This run starts from a nanobody modelled against Cmr5, from the type III-B CRISPR system of Teredinibacter turnerae, a small subunit of an RNA-targeting complex.

Target, Cmr5: MTQAIAQQQNQKRAASALKWLQDNKRTQFSSELKPKSAQFPVMIHSAGLGQACAFYKSRENGTAEKALYEKLSRWLTQEMDEPIYANTPTGQSDLLAAITTSSQDKYRLAQIEAQAYLFWIKHLAKAELAGSET

Starting nanobody: QVQLVESGGGLVQAGGSLRLSCAASGSTVSFDFMGWYRQAPGKQREVVATSLLGDIAYYADSVKGRFTISRDNDKNTVDLQMNNLKPEDTADYYCRAIRIIDDDDQYDYWGQGTQVTVSS

Backbone model:
Amino acid sequence: MTQAIAQQQNQKRAASALKWLQDNKRTQFSSELKPKSAQFPVMIHSAGLGQACAFYKSRENGTAEKALYEKLSRWLTQEMDEPIYANTPTGQSDLLAAITTSSQDKYRLAQIEAQAYLFWIKHLAKAELAGSET
Amino acid sequence: QVQLVESGGGLVQAGGSLRLSCAASGSTVSFDFMGWYRQAPGKQREVVATSLLGDIAYYADSVKGRFTISRDNDKNTVDLQMNNLKPEDTADYYCRAIRIIDDDDQYDYWGQGTQVTVSS
């Protein structure tokens, strides 16, 4: 992968994360986006992608955890260039379902990409949602 | 030590234009994020425009089409061209810059602000 291609992919992650955070700054869960977005990559590191996703997905609709899971799921199955878990049988892609039916090689790639994507969510949440601190 | 210094604020008639500039002193590295925020009296600070990774611009809906953010990486500056100004654009305007250090840490710098007043 050339340096220009790697920079372009990272720019797409960052742009996607920024737009999503701006679109969600007025939701009921927006006050929890900063702490929960910081916790997600830590949980992936300590417990693995599958366990972290199961925990975040298990929360009720309308929580920051559930919203973060759904965004990560869309990124890895649909929105990124060359999605790691493309072509799910239903076309209604769900990351946790795809993890359970796919190879360990795809799982390792998905965990790397999840960390790369959640890096931007975490840092941009600090930047864009820090206004609640002032 | 990094400091952000804003300039270009002032008094302008509605419909007019101003160009704000923010210079980062004390840094030879580029920032991952630079942006403009504003705070009107009695209101919370809000995002106006941001420049992420030098190429990705975001604009608040209230300024889209009227304001343009741009960077000069050689000068370590970020500018905000403000056209068709309205009285509701009256605020203190703040520059912000972020340099990400690692997965858990970043430096987050704010300028002291520059006042923009738009008279009707």

Residues are numbered sequentially along each chain, not by an antibody scheme. Every structure and every effect described here is computed by a structure prediction model, and nothing has been measured. Each mutant is compared with the working design, and its replacements are kept only if the modelled interaction improves.

The nanobody sits across two helical stretches of the target, one running from Q8 to Q22 and the other from F119 to E128. CDR2 covers the first: the binder's L52 lies against A14, L18, W120 and L124, L53 against Q11 and W120, I56 against Q11 and A15, and Y58 against L18 and Q22, with a hydrogen bond to Q22. CDR3 covers the second. There the binder's I100 rests on F119, W120 and H123, R96 hydrogen-bonds to the backbone of A127, and D104 forms a salt bridge with K122.

## D105L

The first mutant replaces D105, near the end of CDR3, with leucine, and is predicted to bind more weakly. D105 makes only slight contact with the target's H123, and the model gives no reliable contacts for L105. The lost negative charge may matter, since the target's K122 and K126 are nearby, but the contacts don't settle it.

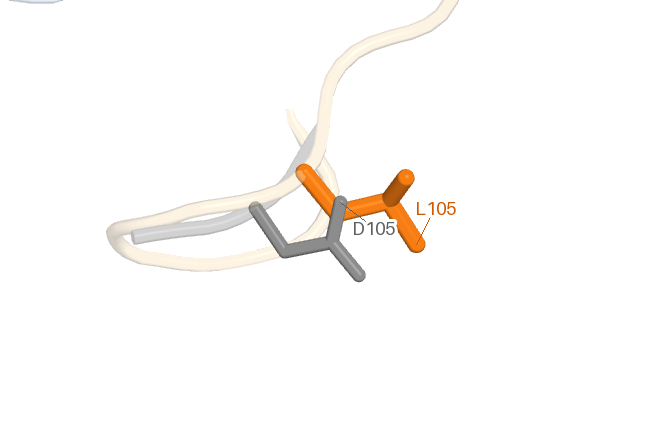
Close-up of D105L, old side chain gray and new one orange, with no target residue (blue) near enough to be drawn. Each close-up shows one of several predicted models, with close polar atoms joined by dashes; the text follows the consensus of the predictions, so the two can differ.

## F33V and L53F

This mutant pairs F33V in CDR1 with L53F in CDR2. The modelled interaction gets weaker. F33 lightly touches the target's L124, A127 and E128, while L53 covers Q11 and W120. Neither new side chain is placed reliably. One residue shrinks as the other grows, so the pair can't show which change costs more.

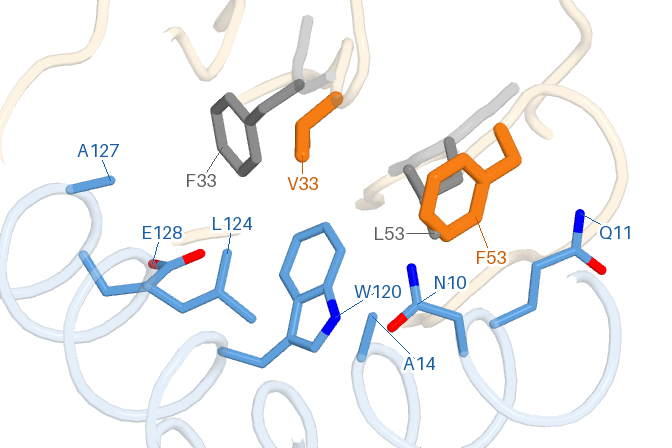
Close-up of F33V and L53F beside the target's Q11, W120, L124 and A127.

## F33M and L52D

Here F33 becomes methionine and L52, in CDR2, becomes aspartate. The mutant is predicted to bind more weakly. L52 sits among the target's A14, L18, W120 and L124, a largely greasy patch where a negative charge probably fits badly. The new contacts are uncertain, and F33M could contribute too.

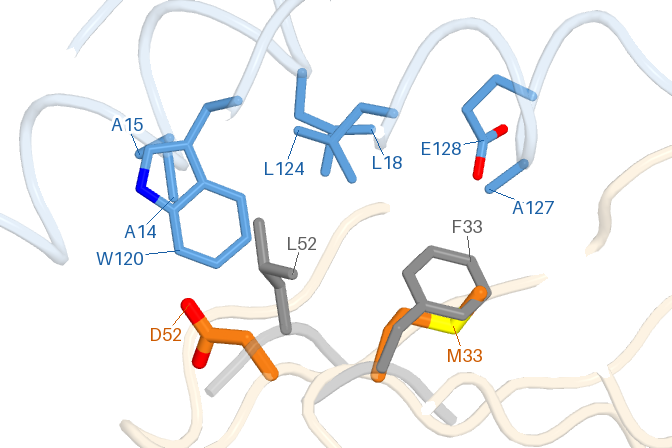
Close-up of F33M and L52D, laid onto the earlier design's pose, near the target's A14, L18, W120 and L124.

## Y58V

Valine replaces Y58, at the far end of CDR2, and the predicted binding weakens. Y58 lies against the target's L18 and hydrogen-bonds to Q22. Valine is smaller and has no hydroxyl, so it can't make that bond, which is a likely reason for the loss. Its own contacts are not reliably modelled.

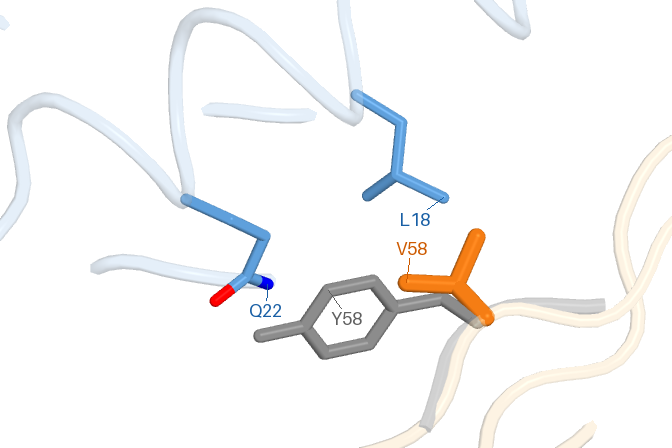
Close-up of Y58V, laid onto the earlier design's pose, with the target's L18 and Q22.

## F33G and R96K

With F33G in CDR1 and R96K in CDR3, the mutant is predicted to bind more weakly. The R96 side chain hydrogen-bonds to the backbone of the target's A127 and also lies against that residue. Lysine keeps the positive charge but has a different shape and fewer hydrogen-bonding groups, which may be why it doesn't substitute well. F33G also removes a whole side chain, so the blame can't be divided.

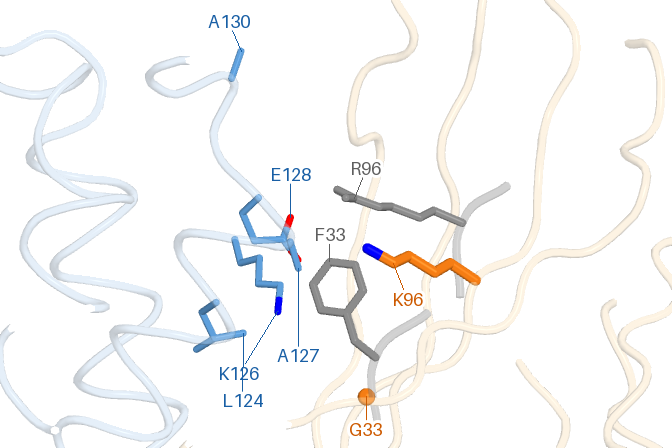
Close-up of F33G and R96K near the target's L124, A127 and E128.

## L52F

Phenylalanine replaces L52, and the modelled interaction gets much stronger. L52 touches the target's A14, L18, W120 and L124. F52 settles on Q11, A14, A15 and L18, and its backbone hydrogen-bonds to Q11. Nearby, the binder's Y37 gains contact with E128 and V47 with Q22, while L53 lets go of Q11 and W120. A larger, wholly nonpolar ring probably covers this greasy helix face better. F52 joins the working design.

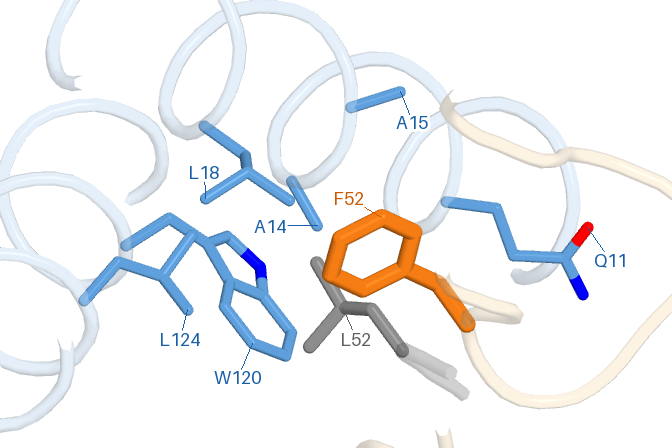
Close-up of L52F with the target's Q11, A14, A15, L18, W120 and L124.

## L53Y

Next door, tyrosine replaces L53, and the mutant is predicted to bind much more weakly. In the working design L53 contributes through its backbone, which hydrogen-bonds to the target's Q7 and Q11. Y53 has no reliable placement. A bulky ring may disturb a spot where the backbone does the work.

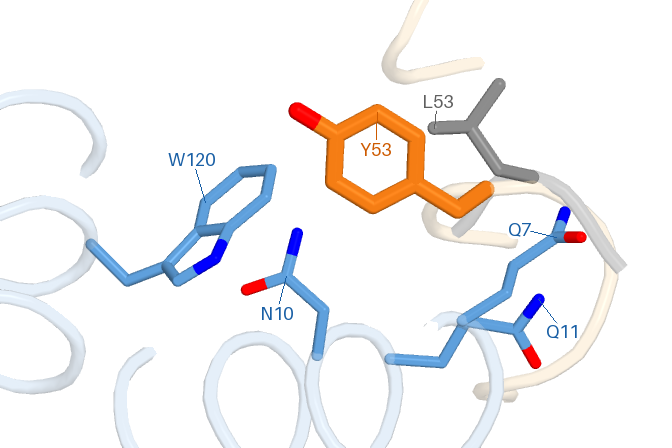
Close-up of L53Y, laid onto the earlier design's pose, near the target's Q7, Q11 and W120.

## I56T

Threonine takes the place of I56 in CDR2, and predicted binding drops sharply. I56 nestles against the target's Q8, Q11 and K12, and its backbone hydrogen-bonds to Q11. Threonine is smaller and more polar, so it probably gives up nonpolar contact here. No dependable contacts are modelled for it.

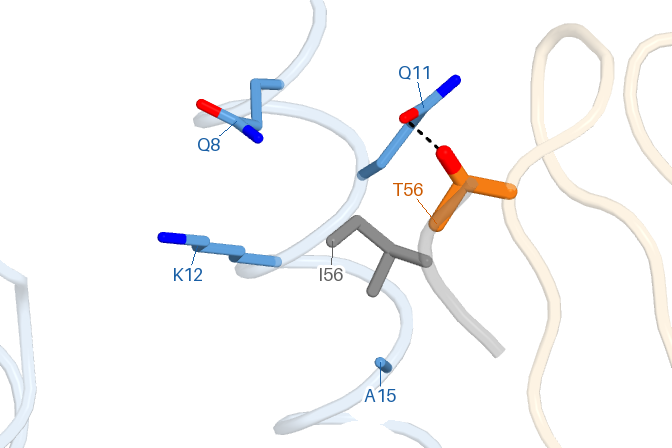
Close-up of I56T with the target's Q8, Q11, K12 and A15.

## R96L

Leucine replaces R96, and the modelled interaction becomes much weaker. R96 now forms a salt bridge with the target's E128 as well as its hydrogen bond to the A127 backbone. L96 keeps only a faint touch on A127. New contacts appear elsewhere, including one between the binder's Q106 and H123, but they don't make up the difference. The lost positive charge is the likeliest reason.

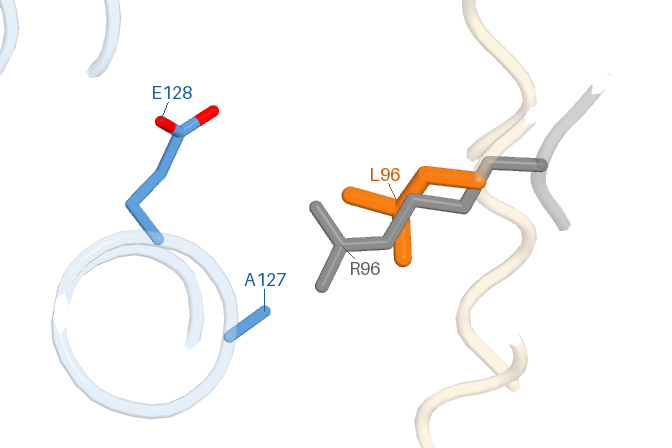
Close-up of R96L with the target's A127 and E128.

## I100F

At the tip of CDR3, phenylalanine replaces I100, and the mutant is predicted to bind much more weakly. F100 touches the same three target residues as I100: F119, W120 and H123. The difference shows up at the binder's Q106, which loses its hydrogen bond to the H123 backbone and its contact with K126. The larger ring may push the loop out of place.

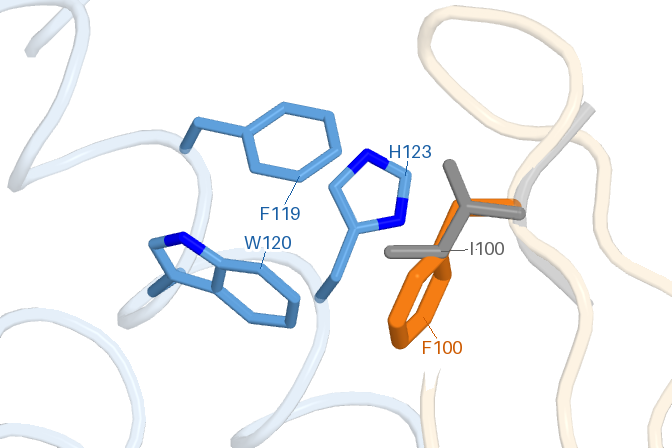
Close-up of I100F with the target's F119, W120 and H123.

## F52Y and D104G

This mutant turns F52 into tyrosine and D104, in CDR3, into glycine. Its predicted binding is much weaker. F52 covers the target's Q11, A14, A15 and L18, while D104 forms a salt bridge with K122. Glycine can't carry that charge, and tyrosine adds a polar group to a greasy contact. Either could be responsible, and neither new residue is reliably placed.

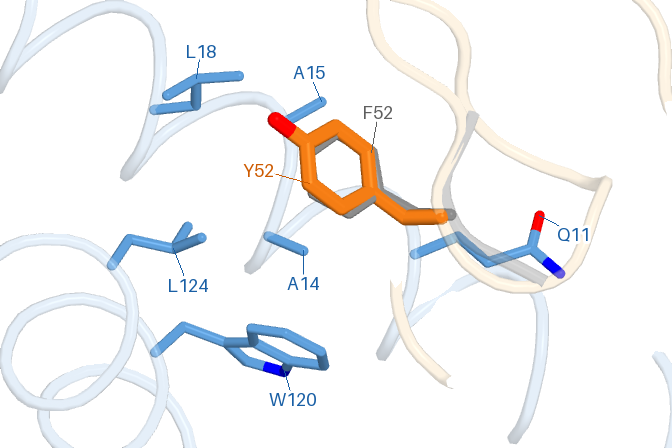
Close-up of F52Y, laid onto the earlier design's pose, with the target's Q11, A14, L18 and W120.

## F33V

Valine replaces F33, this time alone, and the mutant is predicted to bind more tightly. F33 rests on the target's L124, whereas V33 rests on W120. Exchanging one contact for another doesn't explain the gain, though a smaller side chain may simply fit better here. V33 is carried forward.

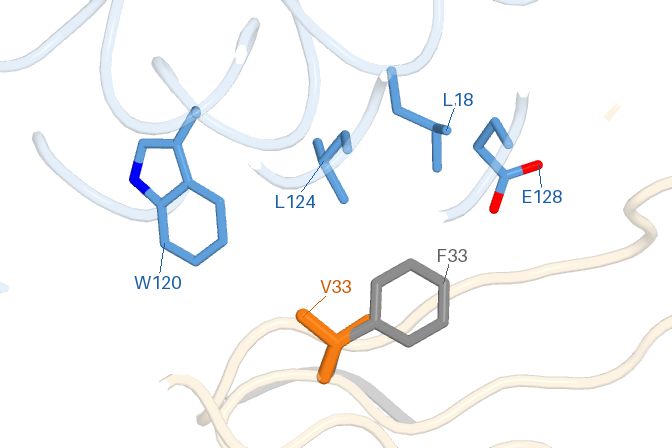
Close-up of F33V with the target's L18, W120, L124 and E128.

## R99Y

Tyrosine replaces R99 in CDR3, and the modelled interaction is essentially unchanged. Neither R99 nor Y99 has a steady contact with the target, which fits the flat result. The working design keeps R99.

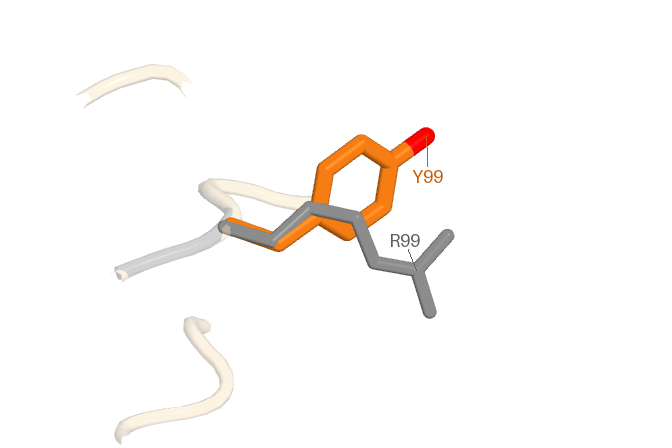
Close-up of R99Y, with no target residue near enough to be drawn.

## Y58R

Arginine replaces Y58, and predicted binding becomes much weaker. Y58 lies against the target's L18 and K19. A positive charge beside K19 is probably unwelcome, and the aromatic ring is gone as well. The model finds no dependable position for R58.

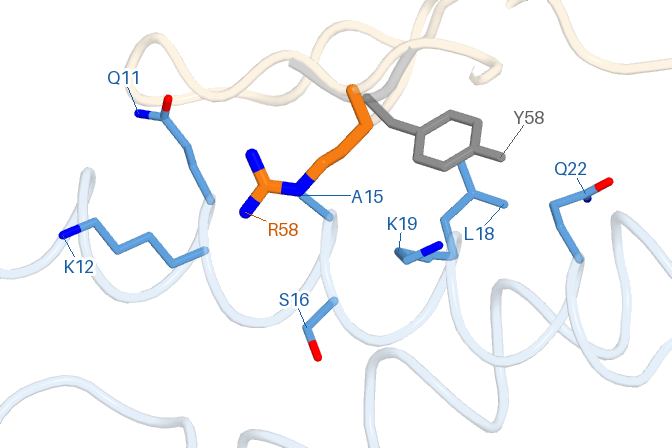
Close-up of Y58R, laid onto the earlier design's pose, with the target's A15, L18, K19 and Q22.

## D32N and L53G

Two replacements arrive together, D32N in CDR1 and L53G in CDR2, and this mutant is predicted to bind more tightly. D32 has no steady contact, while N32 lightly touches the target's W120. L53 gives up its backbone hydrogen bond to Q7, and G53 only brushes Q11. These contacts don't explain the improvement, and the pair leaves the credit unassigned. Both replacements enter the working design.

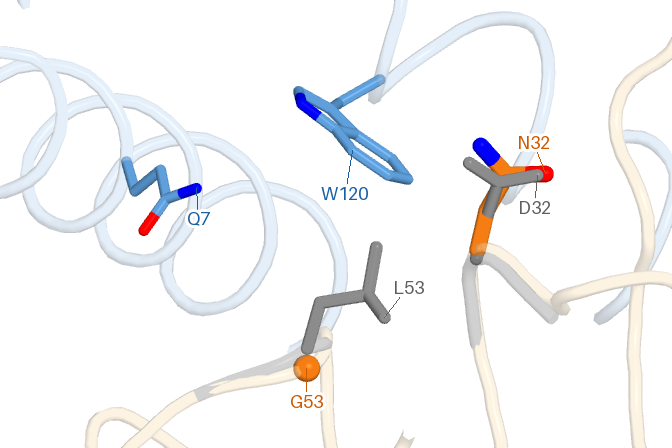
Close-up of D32N and L53G with the target's Q7 and W120.

## Y58L

With leucine in place of Y58, the modelled interaction gets weaker. L58 still covers the target's L18 and K19 but loses Q22. Contacts made by the binder's Y37, F52 and D55 also thin out. Leucine is nonpolar but lacks the ring and hydroxyl of tyrosine, which probably costs it the reach to Q22.

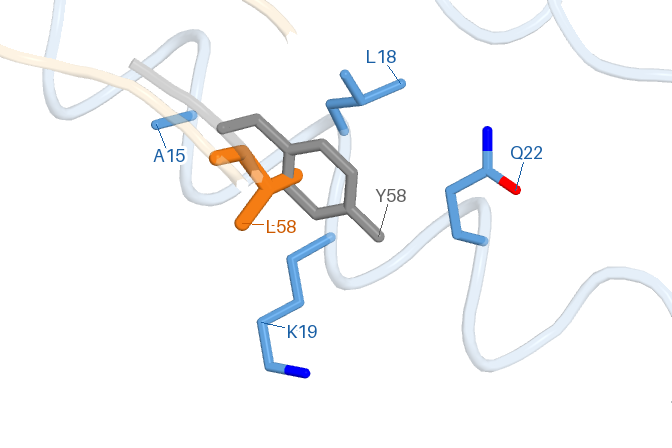
Close-up of Y58L with the target's A15, L18, K19 and Q22.

## F52Y and I100A

F52 becomes tyrosine again, now with I100A in CDR3, and the mutant is predicted to bind much more weakly. F52 covers the target's Q11, A14, A15, L18 and W120, and I100 covers F119, W120 and H123. Alanine is too small to fill much of that space, which may account for part of the loss. F52Y may account for the rest.

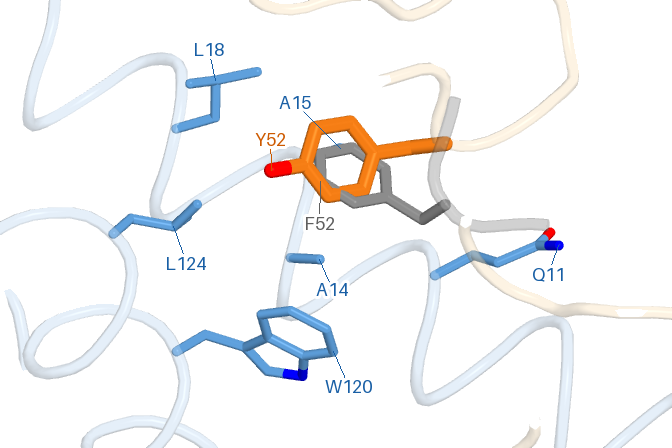
Close-up of F52Y with the target's Q11, A14, A15, L18, W120 and L124.

## T50L and I56Y

Leucine replaces T50 and tyrosine replaces I56, both in CDR2, and predicted binding is much weaker. L50 still touches the target's L18, as T50 does. Y56 keeps its backbone hydrogen bond to Q11 and exchanges Q8 for A15, while the binder's Y58 loses Q22. The added bulk may shift CDR2, but the pair doesn't show which residue is at fault.

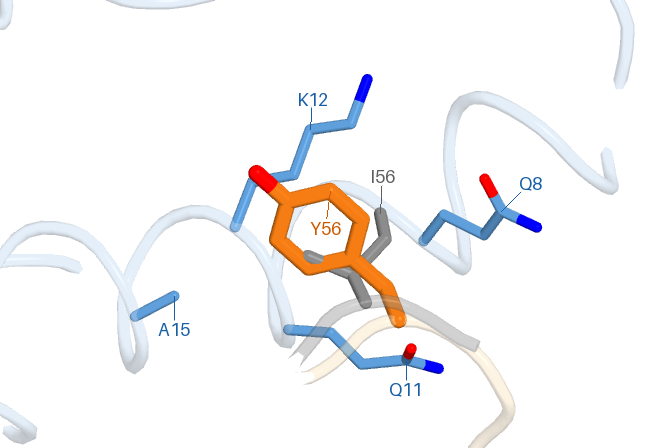
Close-up of I56Y with the target's Q8, Q11, K12 and A15.

## The final design

The best design overall carries D32N, F33V, L52F and L53G, and is predicted to bind much more tightly than the starting nanobody.

Final nanobody: QVQLVESGGGLVQAGGSLRLSCAASGSTVSFNVMGWYRQAPGKQREVVATSFGGDIAYYADSVKGRFTISRDNDKNTVDLQMNNLKPEDTADYYCRAIRIIDDDDQYDYWGQGTQVTVSS

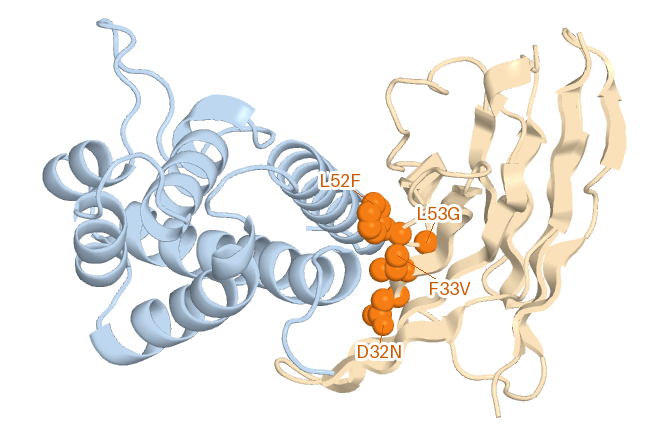
The whole final complex, target pale blue and binder pale orange, with the side chains that differ from the start as orange spheres.

## What this target wants from a binder

The predictions favor a binder that lays a nonpolar CDR2 along the target's Q8 to Q22 helix and a polar, partly charged CDR3 along F119 to E128. Position 52 carries the most instructive contact. It favors phenylalanine over leucine against A14, A15 and L18, while aspartate and tyrosine appear only in weaker mutants, each time with a second replacement.

Position 56 favors isoleucine: threonine alone is much worse, and tyrosine fails alongside T50L. Position 58 favors tyrosine, since valine, leucine and arginine are each worse on their own. At position 53 a large ring is best avoided, as tyrosine alone shows. Glycine is acceptable there, though its benefit can't be separated from that of D32N.

In CDR3, position 96 needs a positive charge near E128, and arginine is the safe choice, because lysine was tried only together with F33G. Position 100 favors isoleucine. Phenylalanine is much worse there, and alanine is doubtful because it came with F52Y. Keeping D105 is favored, and keeping D104 is prudent given the target's nearby lysines, although D104G was never tried alone. Position 33 favors a small valine in the context of F52, and position 99 appears free to vary.